# Shaping a nanobody against an actinomycete heme-binding protein

An arginine sits in a loop of our target, next to a lysine and flanked by helices bearing leucines and alanines. The target is a heme-binding protein from Actinomycetes, possibly a single domain of it, and the binder is a nanobody. Every structure and outcome here is computed rather than measured, so even a convincing effect on binding remains a prediction.

Target sequence: MTALSQALAIVEHVRTSAEESGLRVSCSVVDAQGHEIVTMRMDRATWFTPGIARVKAQTAAALKRDTSALGALREAFPDLLDQVGEQLSFTPTTLSGGVIHASGVAVGVSGAHPDQDVSLAKGAIAHVLDG

Starting nanobody: QVQLVQSGGGLVQAGGSLRLSCAASVRLSSLLAVGWYRQAPGKQRELVADIMIGVGARYADSGKGRFTISRDNAKNTVYLQMNRLKPEDTAVYYCHALYLSGGLREAWGQGTQVTVSS

Co-folded model of the target and the binder:
């Protein structure tokens, strides 16, 4: 399966899972080098959710860690993420919903509760990359 | 430029143990993250375990429960203890560091072969 085919399968899995739960989200997939592959916005997902999903995916790829774990980094070193952001084309986020796979592929989801965003990303990763 | 020098590895029978070592040219506390990746023939390189400053250790599912990452700050060295090794763990293992130096940067060790025979 090609990198694009995997990314398309990931966003489709997020879309269908979110729809089954009555959720409207955006999802972004980046490769291990941090390049955006695809960003999907569900119909009626709020206009800012694609951008947030991108930043979540990009943050997870750049820091090589789920964004939910980066709150502890910010707490321990309050200025560090801002310093990192000055050297990137985006400001890293500590918002939950950016999930990285062992391969380095990262998925960002935005538009639902933080736990739901994470569950959608992890479910798609498990289905497409681990299946 | 951060330099990572690996040692350890080799041939071991299934069920055996190995410890990999990686010495950094800088204090480990100056790295954002340090850890281990592996690459089996014909496969993509994948995370095994890492430690991020302020956050702690993370383990990939493939080695969870069998592998332990640790560090000795006095020796600027990170370790990967691998127990209950399986043939599927056969790969080249790479030490990796993420750090700031005029930008967000990565360093890789030279790689060490781990071969697990049945």
């Amino acid at each position: 399966m090609t990198a694009l085919s995997q990314a398309l399968a990931i966003v489709e899995h997020v879309r269908t899972s979110a729809e089954e739960s009555g959720l409207r989200v955006s999802c972004s997939v980046v490769d291990a080098q941090g390049h955006e592959i695809v960003t999907m916005r569900m119909d009626r997902a709020t206009w800012f959710t694609p951008g947030i999903a991108r930043v979540k995916a990009q943050t997870a790829a750049a820091l090589k860690r789920d964004t939910s774990a980066l709150g502890a980094l910010r707490e321990a070193f309050p200025d560090l993420l801002d310093q990192v952001g000055e050297q990137l084309s985006f400001t890293p986020t500590t918002l939950s919903g950016g999930v990285i796979h062992a391969s380095g592929v990262a998925v960002g989801v935005s538009g639902a509760h933080p736990d739901q965003d994470v569950s959608l990303a992890k479910g798609a990763i498990a289905h497409v990359l681990d299946g | 430029q951060v330099q990572l020098v690996q040692s350890g590895g080799g041939l071991v029978q299934a069920g055996g143990s190995l410890r990999l070592s990686c010495a950094a040219s800088v204090r480990l506390s100056s790295l954002l993250a340090v850890g281990w990746y592996r690459q089996a023939p014909g496969k993509q390189r994948e995370l095994v375990a890492d430690i991020m400053i302020g956050v702690g250790a993370r383990y990939a599912d493939s080695g969870k429960g069998r592998f332990t990452i640790s560090r000795d700050n006095a020796k600027n060295t990170v370790y990967l203890q691998m127990n209950r090794l399986k043939p599927e763990d056969t790969a080249v293992y790479y030490c990796h560091a993420l750090y700031l130096s005029g930008g967000l940067r990565e360093a890789w060790g030279q790689g060490t072969q781990v071969t697990v025979s049945s």

Numbering runs sequentially along each chain, without an antibody scheme. The arginine is target R65 and its neighbour is K64. Initially, the nanobody's CDR2 loop surrounds R65, CDR3 reaches target A62, L63, K64 and V84, and CDR1 touches target L80. All substitutions are in the nanobody, and each round is compared with the parent sequence, the best design up to that point.

## 1. What happens with D50Y + M52Y + I53V + R58W?

The result is a large predicted loss. In the parent's CDR2, D50 forms a salt bridge with target R65, M52 rests against target L63 and R65, I53 meets target F77, and R58 hydrogen-bonds to the target's K64 backbone. The variant cannot be placed reliably, so its contacts are unknown. Losing the salt bridge while adding bulky rings could be responsible, but no substitution is isolated.

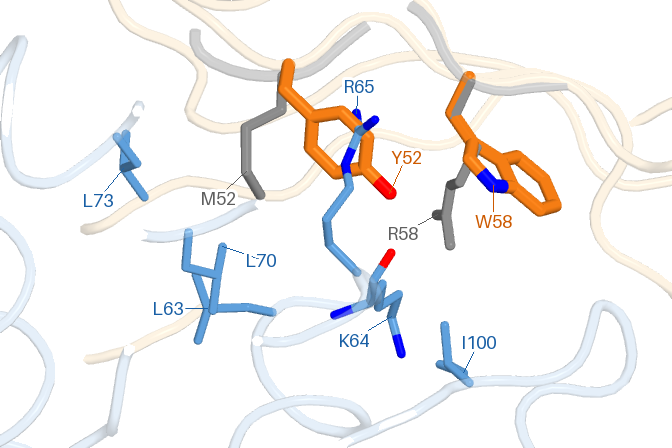
M52Y and R58W are laid onto the earlier design's pose near target L63, K64 and R65, with old side chains gray, new ones orange and target residues blue. Dashes in these pictures mark polar contacts in a single prediction; the text counts only contacts that most of the models share.

## 2. What does R58N do on its own?

Predicted binding is stronger. The CDR2 arginine hydrogen-bonds to the backbone of target K64, but it also holds a positive charge against target R65. Asparagine gives up that bond and keeps the R65 contact with a shorter, neutral side chain, which plausibly sits more comfortably there. R58N enters the parent sequence.

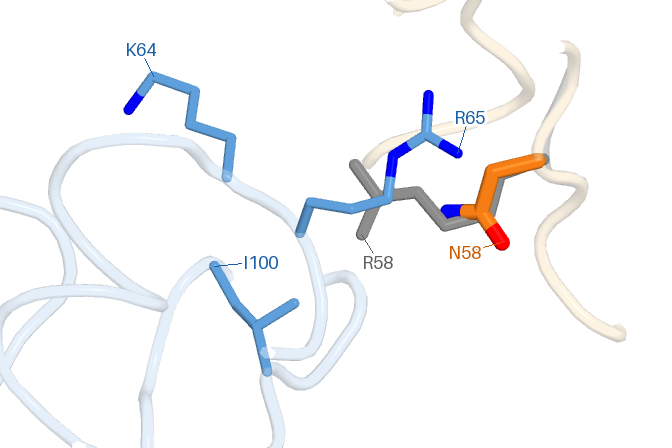
R58N is shown beside target K64 and R65.

## 3. How does E106Y fare in CDR3?

It is predicted to be harmful. The nanobody's glutamate forms a salt bridge with target K64. Tyrosine still lies along that lysine and adds a hydrogen bond to the target's A62 backbone, but the charge pair disappears, as does the contact between nanobody H96 and K64. The new bond apparently fails to repay those losses, and E106 stays.

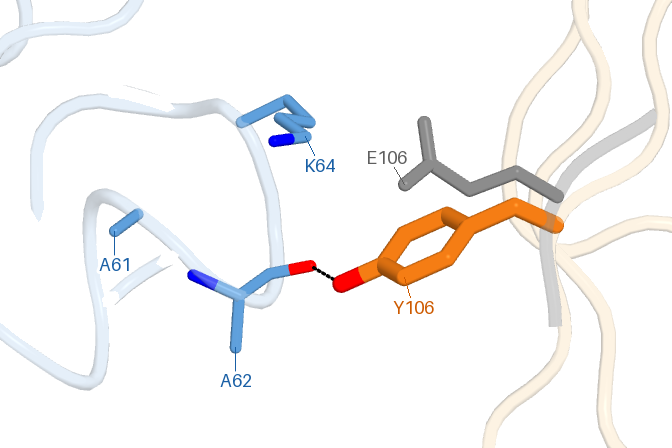
E106Y is shown with target A61, A62 and K64.

## 4. What follows from V55F in CDR2?

Predicted binding is much weaker. The parent's valine nestles against target A72 and L73, on a helix, whereas the phenylalanine variant has no dependable placement. A rigid ring may simply need more room than this hydrophobic patch offers. Valine is retained.

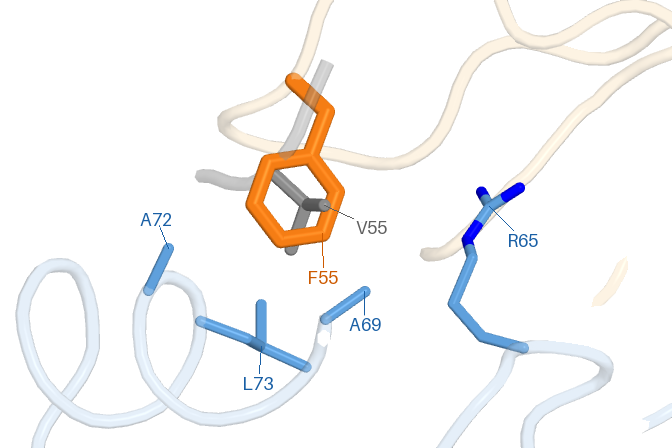
V55F is shown among target R65, A69, A72 and L73.

## 5. What about I53R, in the same loop?

This brings a predicted loss. Both isoleucine and arginine touch target F77, so the contacts alone do not explain it. Although arginine can stack against an aromatic ring, its charge is costly to shield from water, and a nonpolar side chain may suit this spot better. The parent keeps I53.

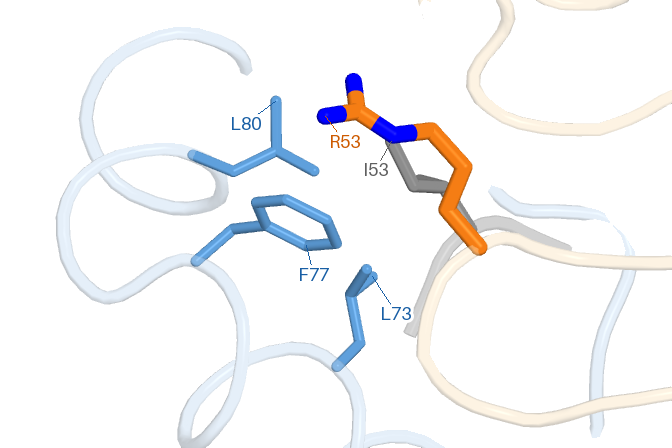
I53R is shown near target L73, F77 and L80.

## 6. How much difference does V55I make?

Predicted binding is weaker, though less drastically than with phenylalanine. Isoleucine keeps the contact with target L73 but trades A72 for L70, while nanobody M52 loses its own contact with L70. Even one extra carbon seems to disturb how CDR2 fits the helix, consistent with a size limit at this position. Valine stays again.

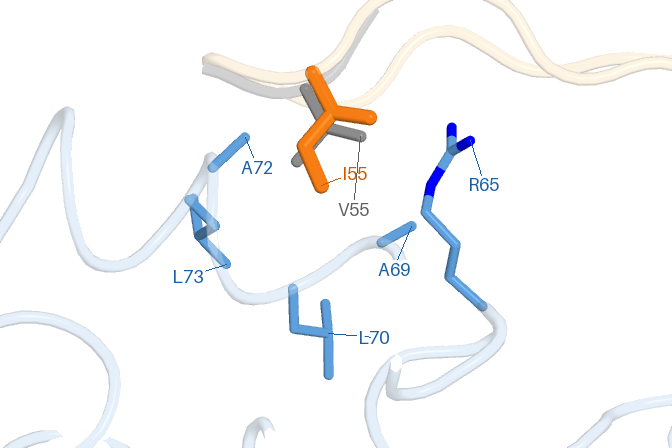
V55I is shown with target A69, L70, A72 and L73.

## 7. What does G103R do in CDR3?

It gives a predicted gain. The glycine hydrogen-bonds through its backbone to Q87, on a target helix, while arginine instead rests against Q87. A long side chain offers contact surface that glycine lacks, and its charged tip can plausibly remain in water. G103R joins R58N in the parent sequence.

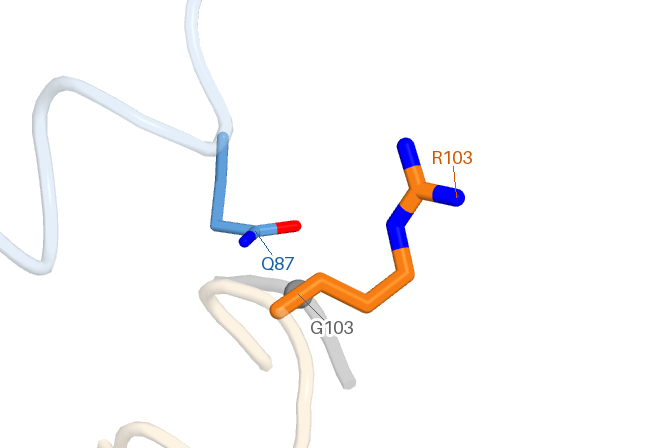
G103R is shown beside target Q87.

## 8. Where does N58E take the design?

It leads to a large predicted loss. Like asparagine, glutamate touches target R65, and it also forms a salt bridge with it; nanobody V55 gains contacts with target R65 and A69. These additions do not explain the outcome. Nanobody D50 already pairs with R65, so another acid might crowd negative charge into the area. N58 remains, having outperformed both a positive and a negative residue.

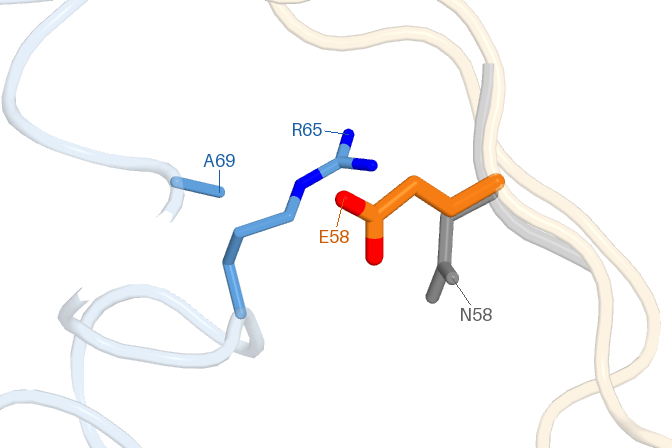
N58E is shown with target R65 and A69.

## 9. What is the effect of A57T?

It is predicted to be harmless, with no clear benefit. Alanine and threonine both only graze target R65, so this CDR2 side chain probably contributes little to the interface. The parent sequence keeps alanine.

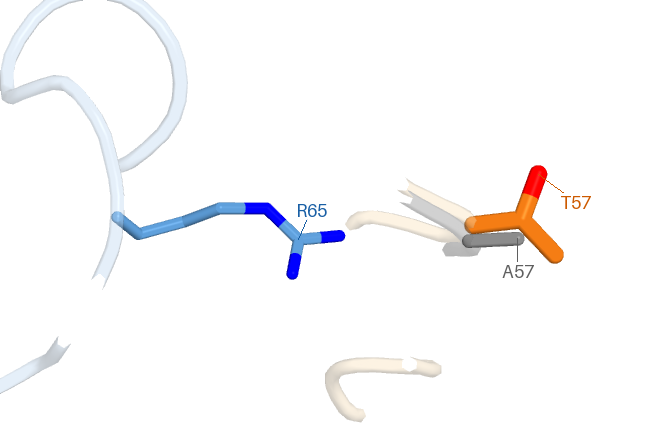
A57T is shown near target R65.

## 10. How do D50M + I53D + L98F + R103K work together?

Predicted binding is far weaker, and the model finds no trustworthy arrangement of the complex. Methionine cannot reproduce the salt bridge from D50 to target R65, and aspartate puts a charge where I53 meets target L73 and F77. In CDR3, a ring replaces the leucine facing target L63, and lysine replaces the arginine against target Q87. The CDR2 changes look chemically costly, but blame cannot be apportioned, and none of the four is kept.

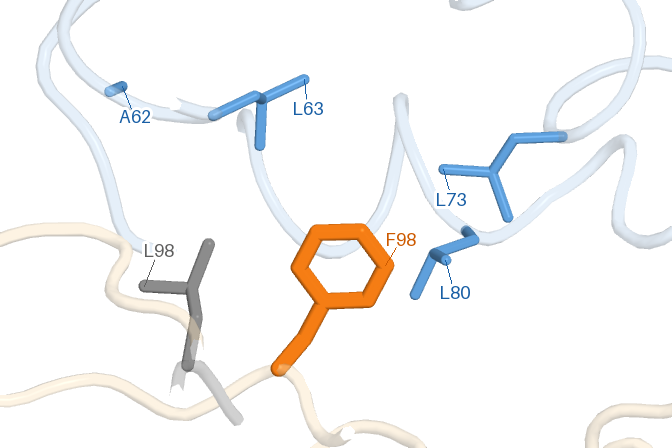
L98F is shown among target A62, L63, L73 and L80.

## 11. What comes of G56L + L98I + G102S + E106D?

The combination is predicted to be very harmful. In the parent, the backbones of G56 and G102 hydrogen-bond to target R65 and Q87 respectively, L98 touches target L63, and E106 pairs with target K64. The variant's position on the target is too uncertain to read. Replacing glycines can restrict a loop, and aspartate has less reach than glutamate, but neither explanation is tested separately. The parent sequence stands.

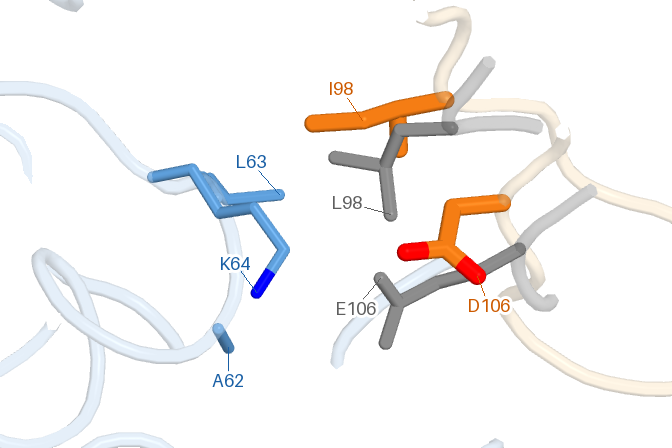
L98I and E106D are shown near target A62, L63 and K64.

## 12. What about A33N + G54A + G102K + R105E?

Together they are predicted to be helpful. In CDR1, N33 brushes target L63, K64 and R65, where alanine had no steady contact. In CDR2, A54 skims target A72, L73, A76 and F77, much as glycine did. In CDR3, K102 preserves the backbone hydrogen bond to target Q87, and position 105 has no lasting target contact before or after. Nanobody E106 loses its close packing with K64 but keeps the salt bridge.

These modest shifts do not explain the gain, which might come from better-supported loops. All four substitutions are carried forward, with none credited individually.

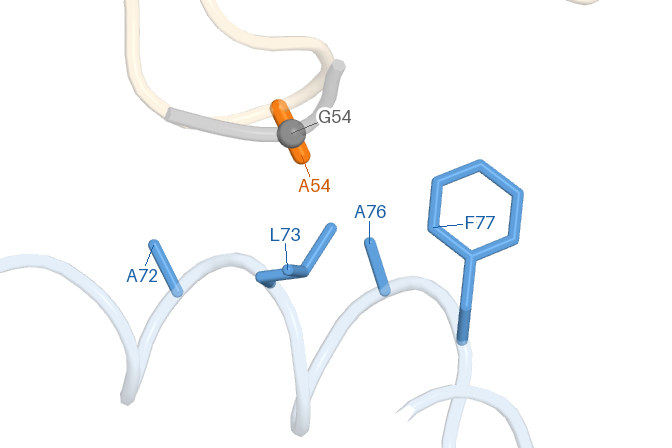
G54A is shown with target A72, L73, A76 and F77.

## 13. What does G56E do to the new parent?

Predicted binding becomes much weaker. The backbone hydrogen bond from this CDR2 position to target R65 survives, and nanobody A54 even settles more closely against target F77, so the contacts give no explanation. Glycine can adopt backbone angles that strain other residues, and this loop may depend on that freedom. G56 stays.

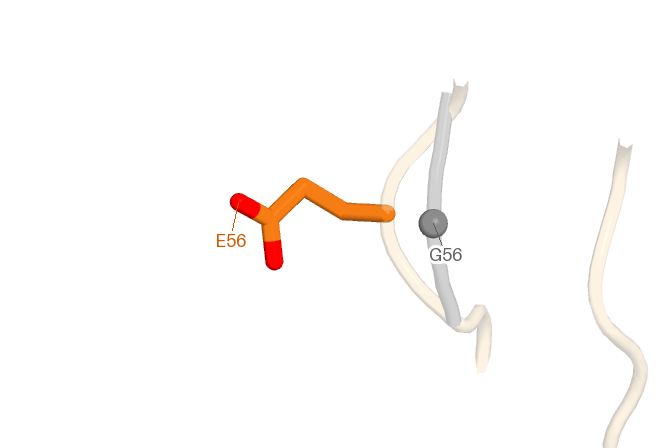
G56E is shown with no target residue close enough to be drawn.

## 14. And what about G56S?

Serine also produces a predicted loss, smaller than glutamate's. Again the backbone bond to target R65 persists. Because even a small, neutral side chain carries a cost, loop geometry is a likelier explanation than charge alone. The parent retains glycine.

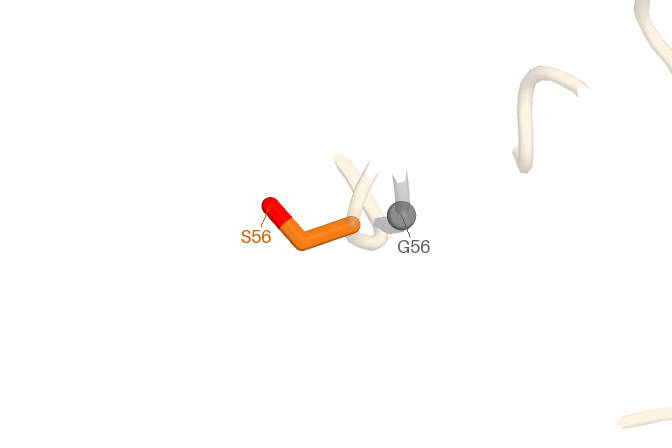
G56S is shown without target residues, as none lies near enough.

## 15. How does N33Q + M52F + A57W + N58Y compare?

It yields a large predicted loss. Q33 turns a glancing contact into a hydrogen bond with the target's L63 backbone, and F52 adds target L73 to methionine's partners, L63, R65 and L70. W57 only grazes target R65, as alanine did, and Y58 touches it more lightly than asparagine.

Elsewhere, nanobody A54 gains contact with target F77, V55 reaches target R65 and A69, and nanobody D61 no longer sits near the like-charged target D130. However, the backbone bond from G56 to R65 is lost. The added rings may distort CDR2, though no single substitution can be blamed. The set is dropped.

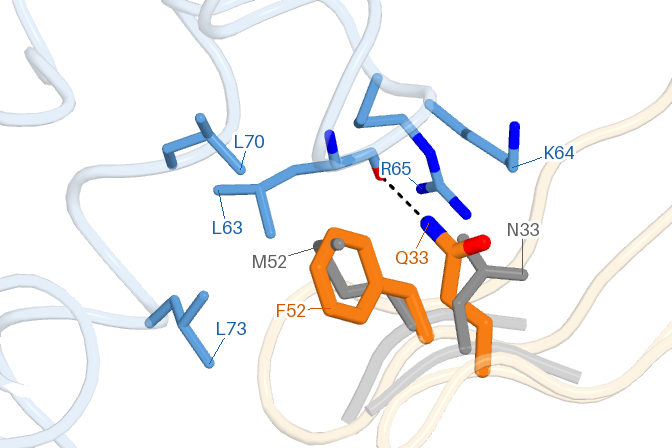
M52F and N33Q are shown with target L63, K64, R65, L70 and L73.

## 16. What does E106W change?

Predicted binding weakens. Tryptophan lies against target K64 but cannot form glutamate's salt bridge, and nanobody L100 loses contact with target V84. As with tyrosine, aromatic surface seems a poor exchange for the charge pair. E106 is retained.

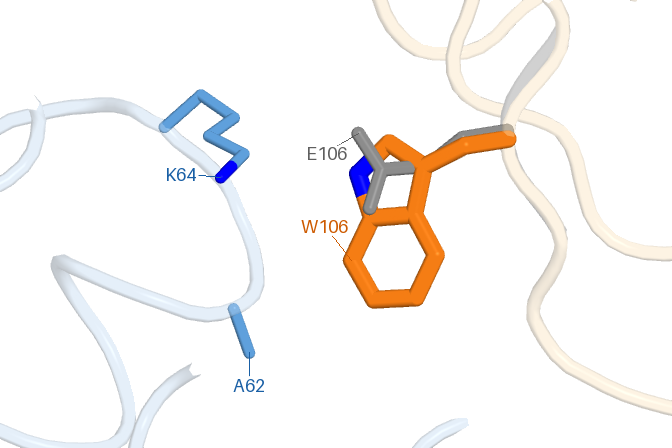
E106W is shown beside target A62 and K64.

## What the predictions favor

The best design comes from round 12 and carries A33N + G54A + R58N + G102K + G103R + R105E. Its predicted binding is much stronger than the starting nanobody's, and its interface is modelled with confidence.

Final nanobody: QVQLVQSGGGLVQAGGSLRLSCAASVRLSSLLNVGWYRQAPGKQRELVADIMIAVGANYADSGKGRFTISRDNAKNTVYLQMNRLKPEDTAVYYCHALYLSKRLEEAWGQGTQVTVSS

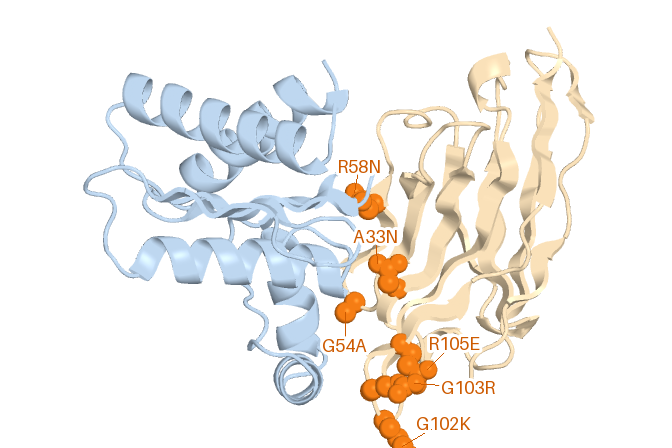
The whole final complex is shown with the target pale blue, the binder pale orange and side chains that differ from the start as orange spheres.

Around target R65, the predictions favor glycine at nanobody position 56 and a small, neutral asparagine at 58, alongside the salt bridge from D50, which is never changed alone. Target K64 is best served by glutamate at 106. Near target Q87, arginine at 103 is preferred to glycine, while position 102 bonds through its backbone.

On the target's helices, the predictions favor hydrophobic side chains of fitting size, notably nanobody I53 against F77 and valine at 55. Nanobody L32, M52, L98, L100 and L104 complete that surface, meeting target L80, L70, L63, V84 and A62 respectively. Framework E46 and L47 hold target A102, although these positions go untested, as does the like-charge pairing of nanobody D61 with target D130.

The modelled outcomes argue against enlarging position 55, adding a side chain at 56, placing charge at 53 or 58, and exchanging the acid at 106 for a ring. On this target, they favor a well-fitting loop over one that merely gains another hydrogen bond or salt bridge.